Client: The target is a type II toxin-antitoxin system VapC family toxin: MIQLLIDTHILVWYLQADHHLDAKTAELLEDTRYDLNVSIVSIWEMAIKSGLGKLSLTIEFKDLKDLLGRLSIAVLPVEFEDIHEYLNLPFFNDHRDPFDRMLIAQSMRRSLRIVSNDSSFDLYNVDRIWI

The starting nanobody, numbered sequentially along its chain, is: QVQLVESGGGLVQAGGSLRLSCAASGLSSSDSSRGWFRQAPGKEREFVAAISIVGFTYYADSVKGRFTISRDNSKNTQYLQMNSLKPEDTAVYYCAARLGRLRGPLFEFDYWGQGTQVTVSS

Predicted complex (target, then binder):
Amino acid sequence: MIQLLIDTHILVWYLQADHHLDAKTAELLEDTRYDLNVSIVSIWEMAIKSGLGKLSLTIEFKDLKDLLGRLSIAVLPVEFEDIHEYLNLPFFNDHRDPFDRMLIAQSMRRSLRIVSNDSSFDLYNVDRIWI
Amino acid sequence: QVQLVESGGGLVQAGGSLRLSCAASGLSSSDSSRGWFRQAPGKEREFVAAISIVGFTYYADSVKGRFTISRDNSKNTQYLQMNSLKPEDTAVYYCAARLGRLRGPLFEFDYWGQGTQVTVSS
């Protein structure tokens, strides 16, 4: 079973049936040949943005855990080994925020393919899927 | 026990419209994906439309732009609005459901209704 890690804004678009997520990527996320994962740091990032008024969720945040369960999307904790991988990530000449770097670290350590439209992830040894 | 019951089928002139309904029981609307399939005499059952838990919709090319799937979670009911009907749309229409995400790419479903006949006369 192929394991996917969903980028934060891709998750938001999917959960809200947002038209910015094109049909082919939505079909990918519906394909049960893949196990879907999201990092707890993406949930934290969503909470920060929602609190700042920079993210408008159509569902209430308190219902998010139940919705992820109904969609069979696992929430991955941050483990010490993920942090160790994070520490070892090379710096490229970009301003990579810590949330993206943790997603990269978890993708590499846990052998997850990452679903993201951000091509800057390709600078790292990750398998990025975008259709 | 899961039950899906279709209604709204019938005879309609080409170019006309019908709205199919599918009432579900024994299955939570908020936990399930829904679909519509059809089977014409002597043909294989074919995919028509699907709607995910979160509201993404998918259509067969043959119905895209003419058919609209929707759902009302408060009534545990899904709908298929069929516009600009053609004689080739004549078939028995089945509603379908599964717990969780849609099972693509084949859109596999676990629960099925008994079907409702739609006949489009030329």

Consultant: Every structure and outcome here reflects how a prediction model sees the interface, not a laboratory measurement.

Client: What is the impact of the binder mutation p.Ser52His on binding strength?

Consultant: Predicted strength falls sharply. Ser52, in CDR2, hydrogen-bonds to target Glu30, whereas the histidine variant cannot be placed reliably. The larger ring probably crowds that spot. The starting nanobody remains the working design.

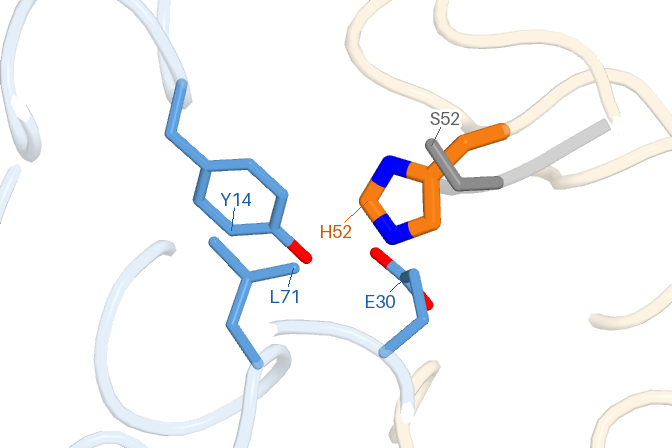
Binder p.Ser52His, old side chain gray and new orange, with target Tyr14, Glu30 and Leu71 in blue. Dashes in these pictures mark polar contacts in a single prediction; the text follows the consensus of the predictions, so the two can differ.

Client: Is binding preserved, improved or reduced following p.Ser30Thr?

Consultant: Roughly preserved, in the prediction. Either CDR1 residue bonds to target Arg70 through its backbone, so the extra methyl plausibly matters little. Binder Arg103 loses its hydrogen bond to target Thr32. Serine stays.

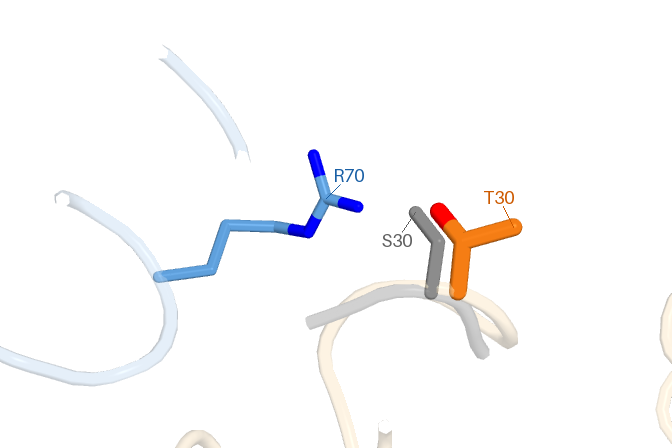
Binder p.Ser30Thr with target Arg70.

Client: Does p.Asp31Gln + p.Gly55Lys improve complementarity?

Consultant: No, predicted binding worsens, and neither is kept. Binder Gln31 still touches target Arg70 but lacks aspartate's salt bridge, a likely cost. Binder position 55 only grazes target Ala17 either way. Binder Tyr58 gains contacts, while Arg103 loses its bond to target Thr32.

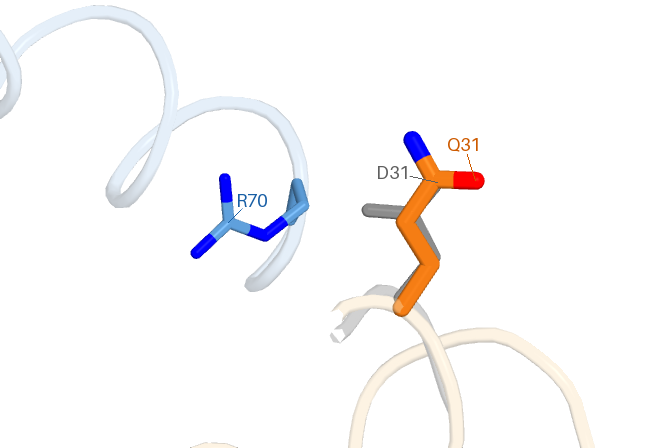
Binder p.Asp31Gln with target Arg70.

Client: How does p.Phe56Trp affect binding strength?

Consultant: Predicted strength increases, making this the working design. In CDR2, tryptophan retains phenylalanine's packing against target Tyr14, Ala17, Leu21 and Ala26, reaches Asp18 and His19, and hydrogen-bonds to the Tyr14 backbone. Its broader ring and indole NH appear to suit this patch of helix and loop.

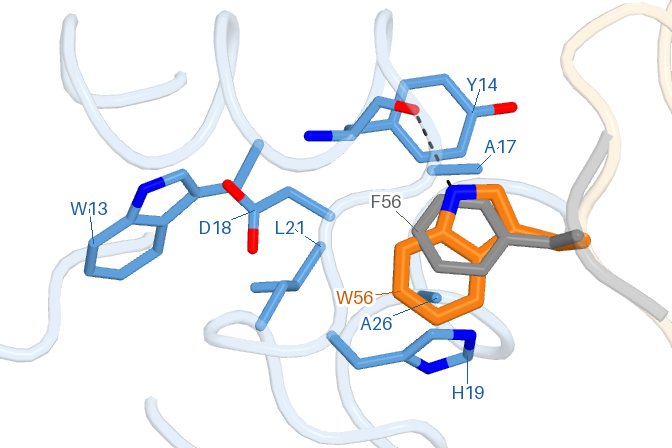
Binder p.Phe56Trp with target Tyr14, Ala17, Asp18, His19, Leu21 and Ala26.

Client: Is binding preserved, improved or reduced with p.Tyr58Phe + p.Arg103Ser?

Consultant: Improved, as modelled, and both carry forward. Binder Phe58 lies against target Glu27 and Glu30 as tyrosine did, and CDR3 position 103 still only brushes target Glu30 and Thr32. These contacts do not explain the gain.

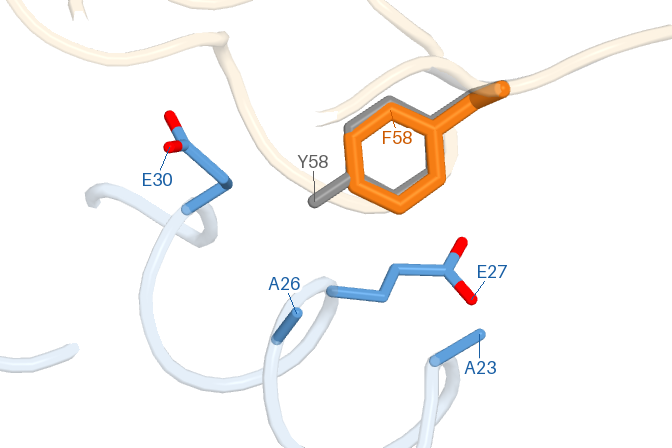
Binder p.Tyr58Phe with target Ala23, Ala26, Glu27 and Glu30.

Client: Does p.Val54Trp + p.Leu102Tyr + p.Pro105Gln give a better fit?

Consultant: No, predicted binding is far worse, and the set is dropped. No dependable pose emerges. In the working design, Val54 nestles against target Tyr14, Leu15, Leu67 and Leu71, Leu102 holds target Glu30, and Pro105 is peripheral. Added bulk may be responsible, but no mutation is isolated.

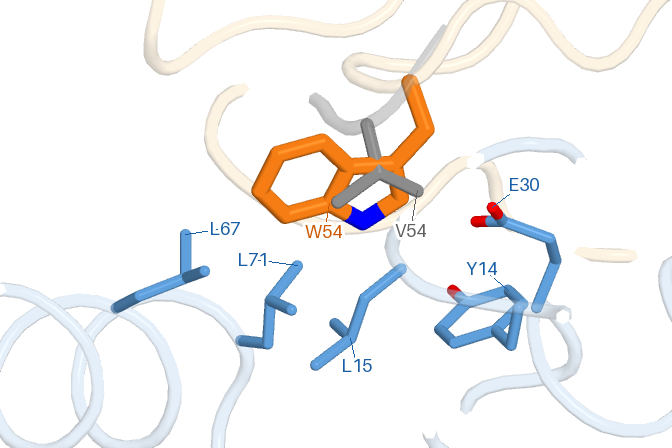
Binder p.Val54Trp with target Tyr14, Leu15, Leu67 and Leu71.

Client: What does p.Ser33Ala + p.Ile53Val + p.Gly104Thr do to binding strength?

Consultant: Computed strength increases, and all three join the working design. Where glycine hardly touched, CDR3's Thr104 packs against target Glu27 and Glu30 and hydrogen-bonds to the target backbone at Glu27, Glu30 and Asp31. Binder Ser103 also gains a backbone bond to target Glu30. Binder Val53 keeps target Leu71 but loses Arg70, and binder position 33 makes no lasting contact either way. The new bonds may explain the gain, though credit belongs to the whole set.

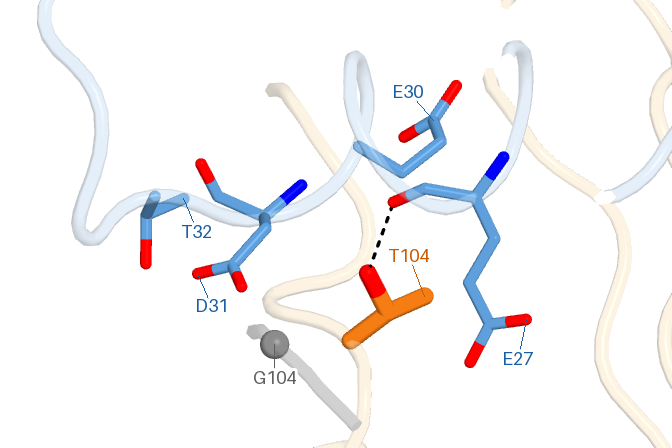
Binder p.Gly104Thr with target Glu27, Glu30, Asp31 and Thr32.

Client: Is binding preserved, improved or reduced after p.Asp31Tyr + p.Arg101Thr + p.Leu102Lys?

Consultant: Greatly reduced in the prediction, so none stays. Binder Arg101 bonds to the target backbone at Leu29, Asp31, Tyr34 and Leu71; short threonine loses all of that. Binder Tyr31 forfeits the salt bridge, and Lys102 leaves target Glu30 for Ser72.

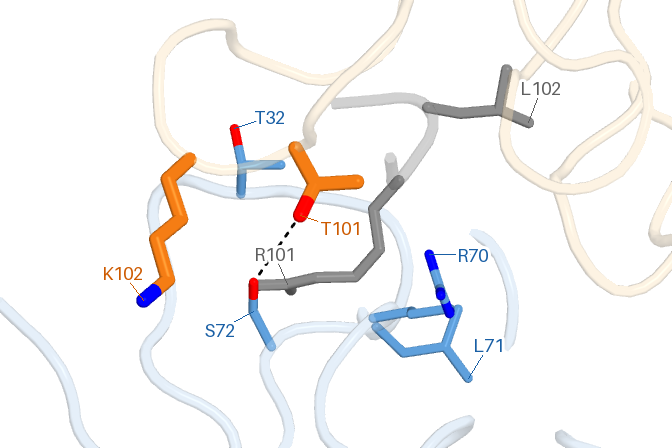
Binder p.Arg101Thr + p.Leu102Lys with target Thr32, Arg70, Leu71 and Ser72, the old binder overlaid on the new pose.

Client: Does p.Arg101Met alone improve complementarity?

Consultant: No, modelled binding is far worse, so arginine stays. Methionine packs against target Tyr14, Glu30, Thr32 and Leu71, but its side chain cannot donate hydrogen bonds. This round suggests that the position needs arginine's guanidinium group to engage the target's backbone carbonyls.

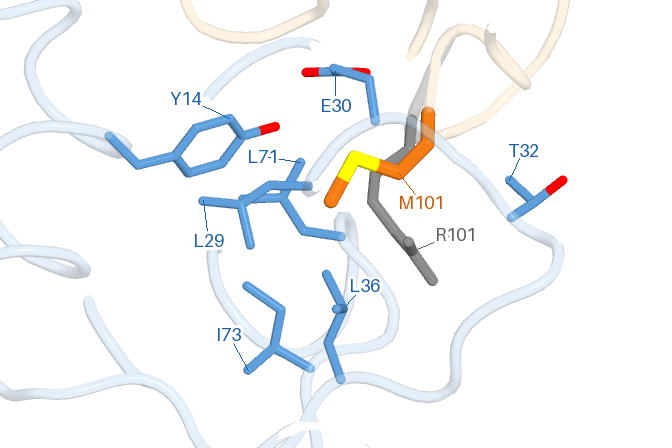
Binder p.Arg101Met with target Tyr14, Leu29, Glu30, Thr32 and Leu71.

Client: What is the impact of p.Val53Phe + p.Gly100Asp + p.Leu102Phe?

Consultant: Predicted strength drops steeply, and the working design stands. Binder Phe53 adds contact with target Leu67 and Arg70, and position 100 remains marginal. Binder Phe102, however, switches from target Glu30 to Thr32, and binder Ser103 and Thr104 also release Glu30. That probably outweighs the extra packing.

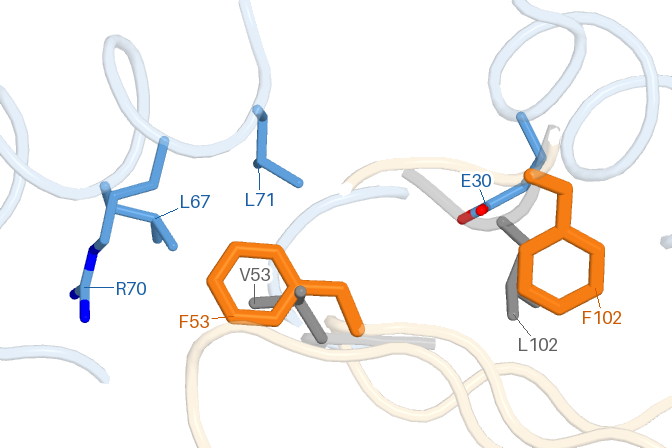
Binder p.Val53Phe + p.Leu102Phe with target Glu30, Leu67, Arg70 and Leu71.

Client: Does p.Val54Leu + p.Phe58Ser + p.Arg101Asp preserve, improve or reduce binding?

Consultant: It greatly reduces predicted binding and is discarded. Without a trustworthy pose, the new contacts are unknown. Leucine enlarges a buried side chain, serine removes the ring lying against target Glu27 and Glu30, and aspartate should suit target carbonyls poorly. Any could contribute.

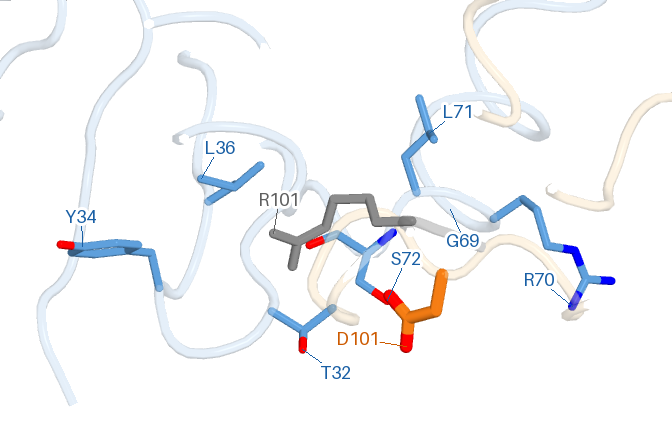
Binder p.Arg101Asp overlaid on the earlier design's pose, with target Thr32, Tyr34, Leu36 and Leu71.

Client: Does p.Gly100Ile + p.Leu102Phe improve the fit?

Consultant: No, computed binding worsens greatly, and neither is kept. Binder Ile100 now rests on target Leu71, which binder Arg101 no longer holds, while Phe102 loses leucine's grip on target Glu30. The larger side chains may displace CDR3.

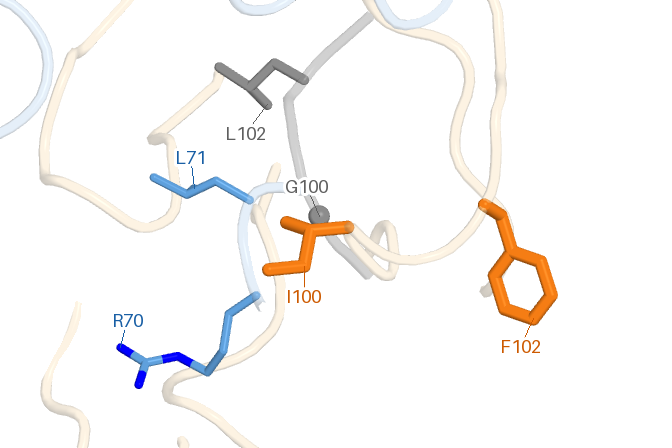
Binder p.Gly100Ile + p.Leu102Phe with target Arg70 and Leu71, the old binder overlaid on the new pose.

Client: How does binding strength respond to p.Asp31Asn + p.Leu99Arg + p.Thr104Ile?

Consultant: It is predicted to decrease, so these are left out. The binder's neutral Asn31 loses the salt bridge to target Arg70. Binder Ile104, lacking a hydroxyl, keeps threonine's packing but none of its hydrogen bonds. Both polar losses may matter; binder position 99 has no stable contact before or after.

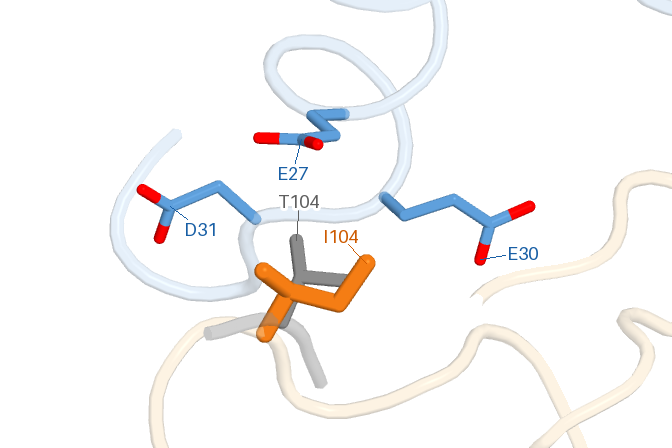
Binder p.Thr104Ile with target Glu27, Glu30 and Asp31.

Client: Is binding preserved, improved or reduced following p.Phe58Leu + p.Arg101Asn?

Consultant: Much reduced, as modelled, and the pair is dropped. Binder Leu58 keeps target Glu27 but loses Glu30. Binder Asn101 engages only target Glu30, apparently too short to span arginine's network.

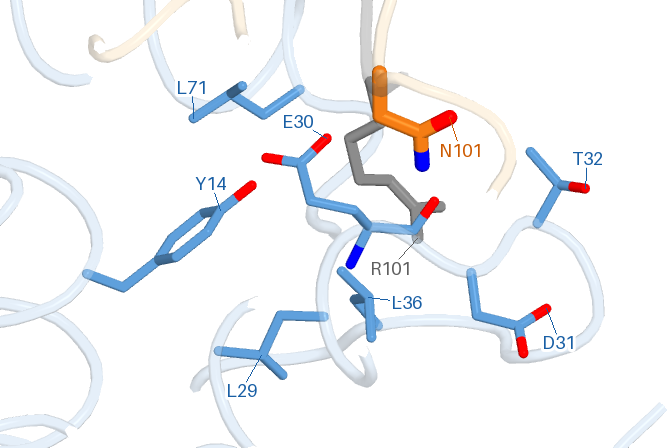
Binder p.Arg101Asn with target Leu29, Glu30, Asp31 and Leu71.

Client: Does p.Trp56Phe + p.Ser103Arg + p.Pro105Gly improve complementarity?

Consultant: No, predicted binding is far worse, so nothing changes. Binder Phe56 gives up the bond to target Tyr14 and contact with Asp18 and His19. Binder positions 103 and 104 lose their backbone bonds to target Glu30, perhaps partly because replacing proline with glycine loosens the loop.

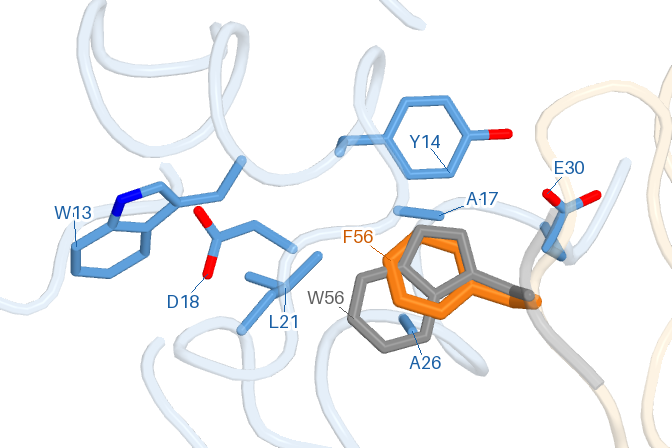
Binder p.Trp56Phe with target Tyr14, Ala17, Asp18, Leu21 and Ala26.

Client: What effect does p.Ser52Met + p.Arg101Lys + p.Leu102Ile have on strength?

Consultant: Expected strength decreases sharply, and none is adopted. Binder Met52 touches target Glu30 without serine's hydrogen bond, and Ile102 scarcely reaches it. Of arginine's backbone bonds, binder Lys101 retains only the one to target Leu29, suggesting that positive charge alone is insufficient.

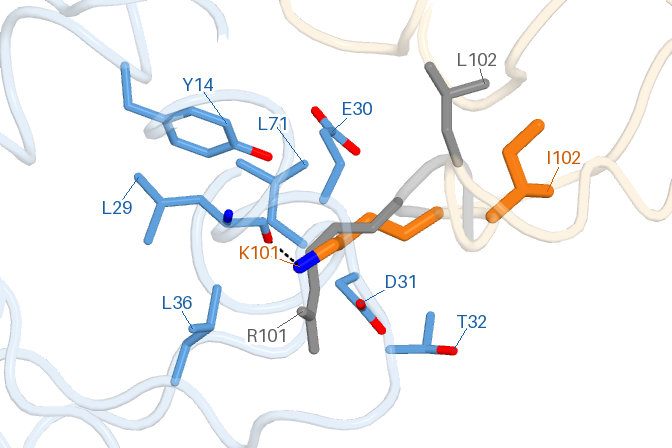
Binder p.Arg101Lys + p.Leu102Ile with target Leu29, Glu30, Thr32 and Leu71.

Client: Is binding preserved, improved or reduced with p.Asp31Leu + p.Phe58Leu + p.Ser103Pro?

Consultant: Heavily reduced in the prediction, so these are set aside. Binder Leu31 cannot form a salt bridge with target Arg70, and binder Leu58 loses target Glu30. Binder positions 103 and 104 both lose their backbone bonds to that glutamate, possibly because proline lacks an amide hydrogen and constrains the loop.

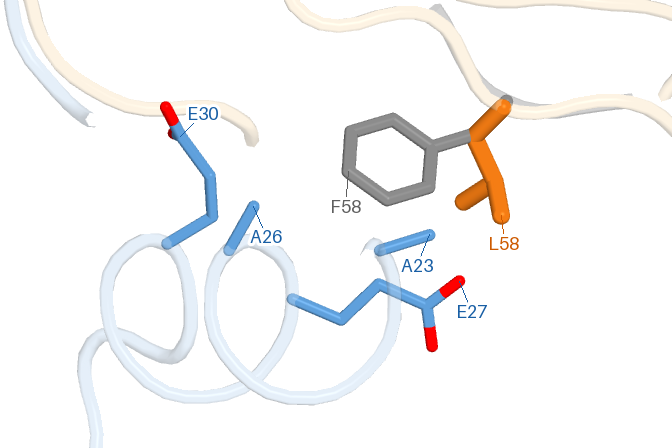
Binder p.Phe58Leu with target Ala23, Ala26, Glu27 and Glu30.

Client: Which design is best overall?

Consultant: The one carrying p.Ser33Ala + p.Ile53Val + p.Phe56Trp + p.Tyr58Phe + p.Arg103Ser + p.Gly104Thr. It has a confidently modelled interface and is predicted to bind far better than the start: QVQLVESGGGLVQAGGSLRLSCAASGLSSSDSARGWFRQAPGKEREFVAAISVVGWTFYADSVKGRFTISRDNSKNTQYLQMNSLKPEDTAVYYCAARLGRLSTPLFEFDYWGQGTQVTVSS

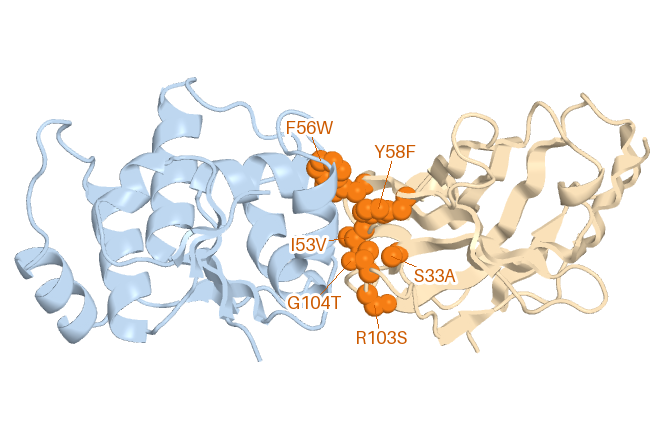
The whole final complex, target pale blue and binder pale orange, with side chains that differ from the start as orange spheres.

Client: What does this target want from a binder?

Consultant: The predictions favor a CDR3 that hydrogen-bonds to the target's backbone, with arginine at 101, threonine at 104, and the main chain of positions 102 to 104 holding target Glu30. In CDR2 they favor small, polar Ser52 and aromatic Phe58 beside that same glutamate, compact valines at 53 and 54 against the target's hydrophobic helix residues, and tryptophan at 56 by target Tyr14. In CDR1 they favor acidic Asp31 opposite target Arg70.

They argue against replacing binder Arg101 or enlarging Ser52. Less directly, since these mutations come in combinations, they also disfavor removing the salt bridge, shrinking Phe58, or altering Gly100 and Leu102 in ways that trade CDR3's hydrogen bonds for packing.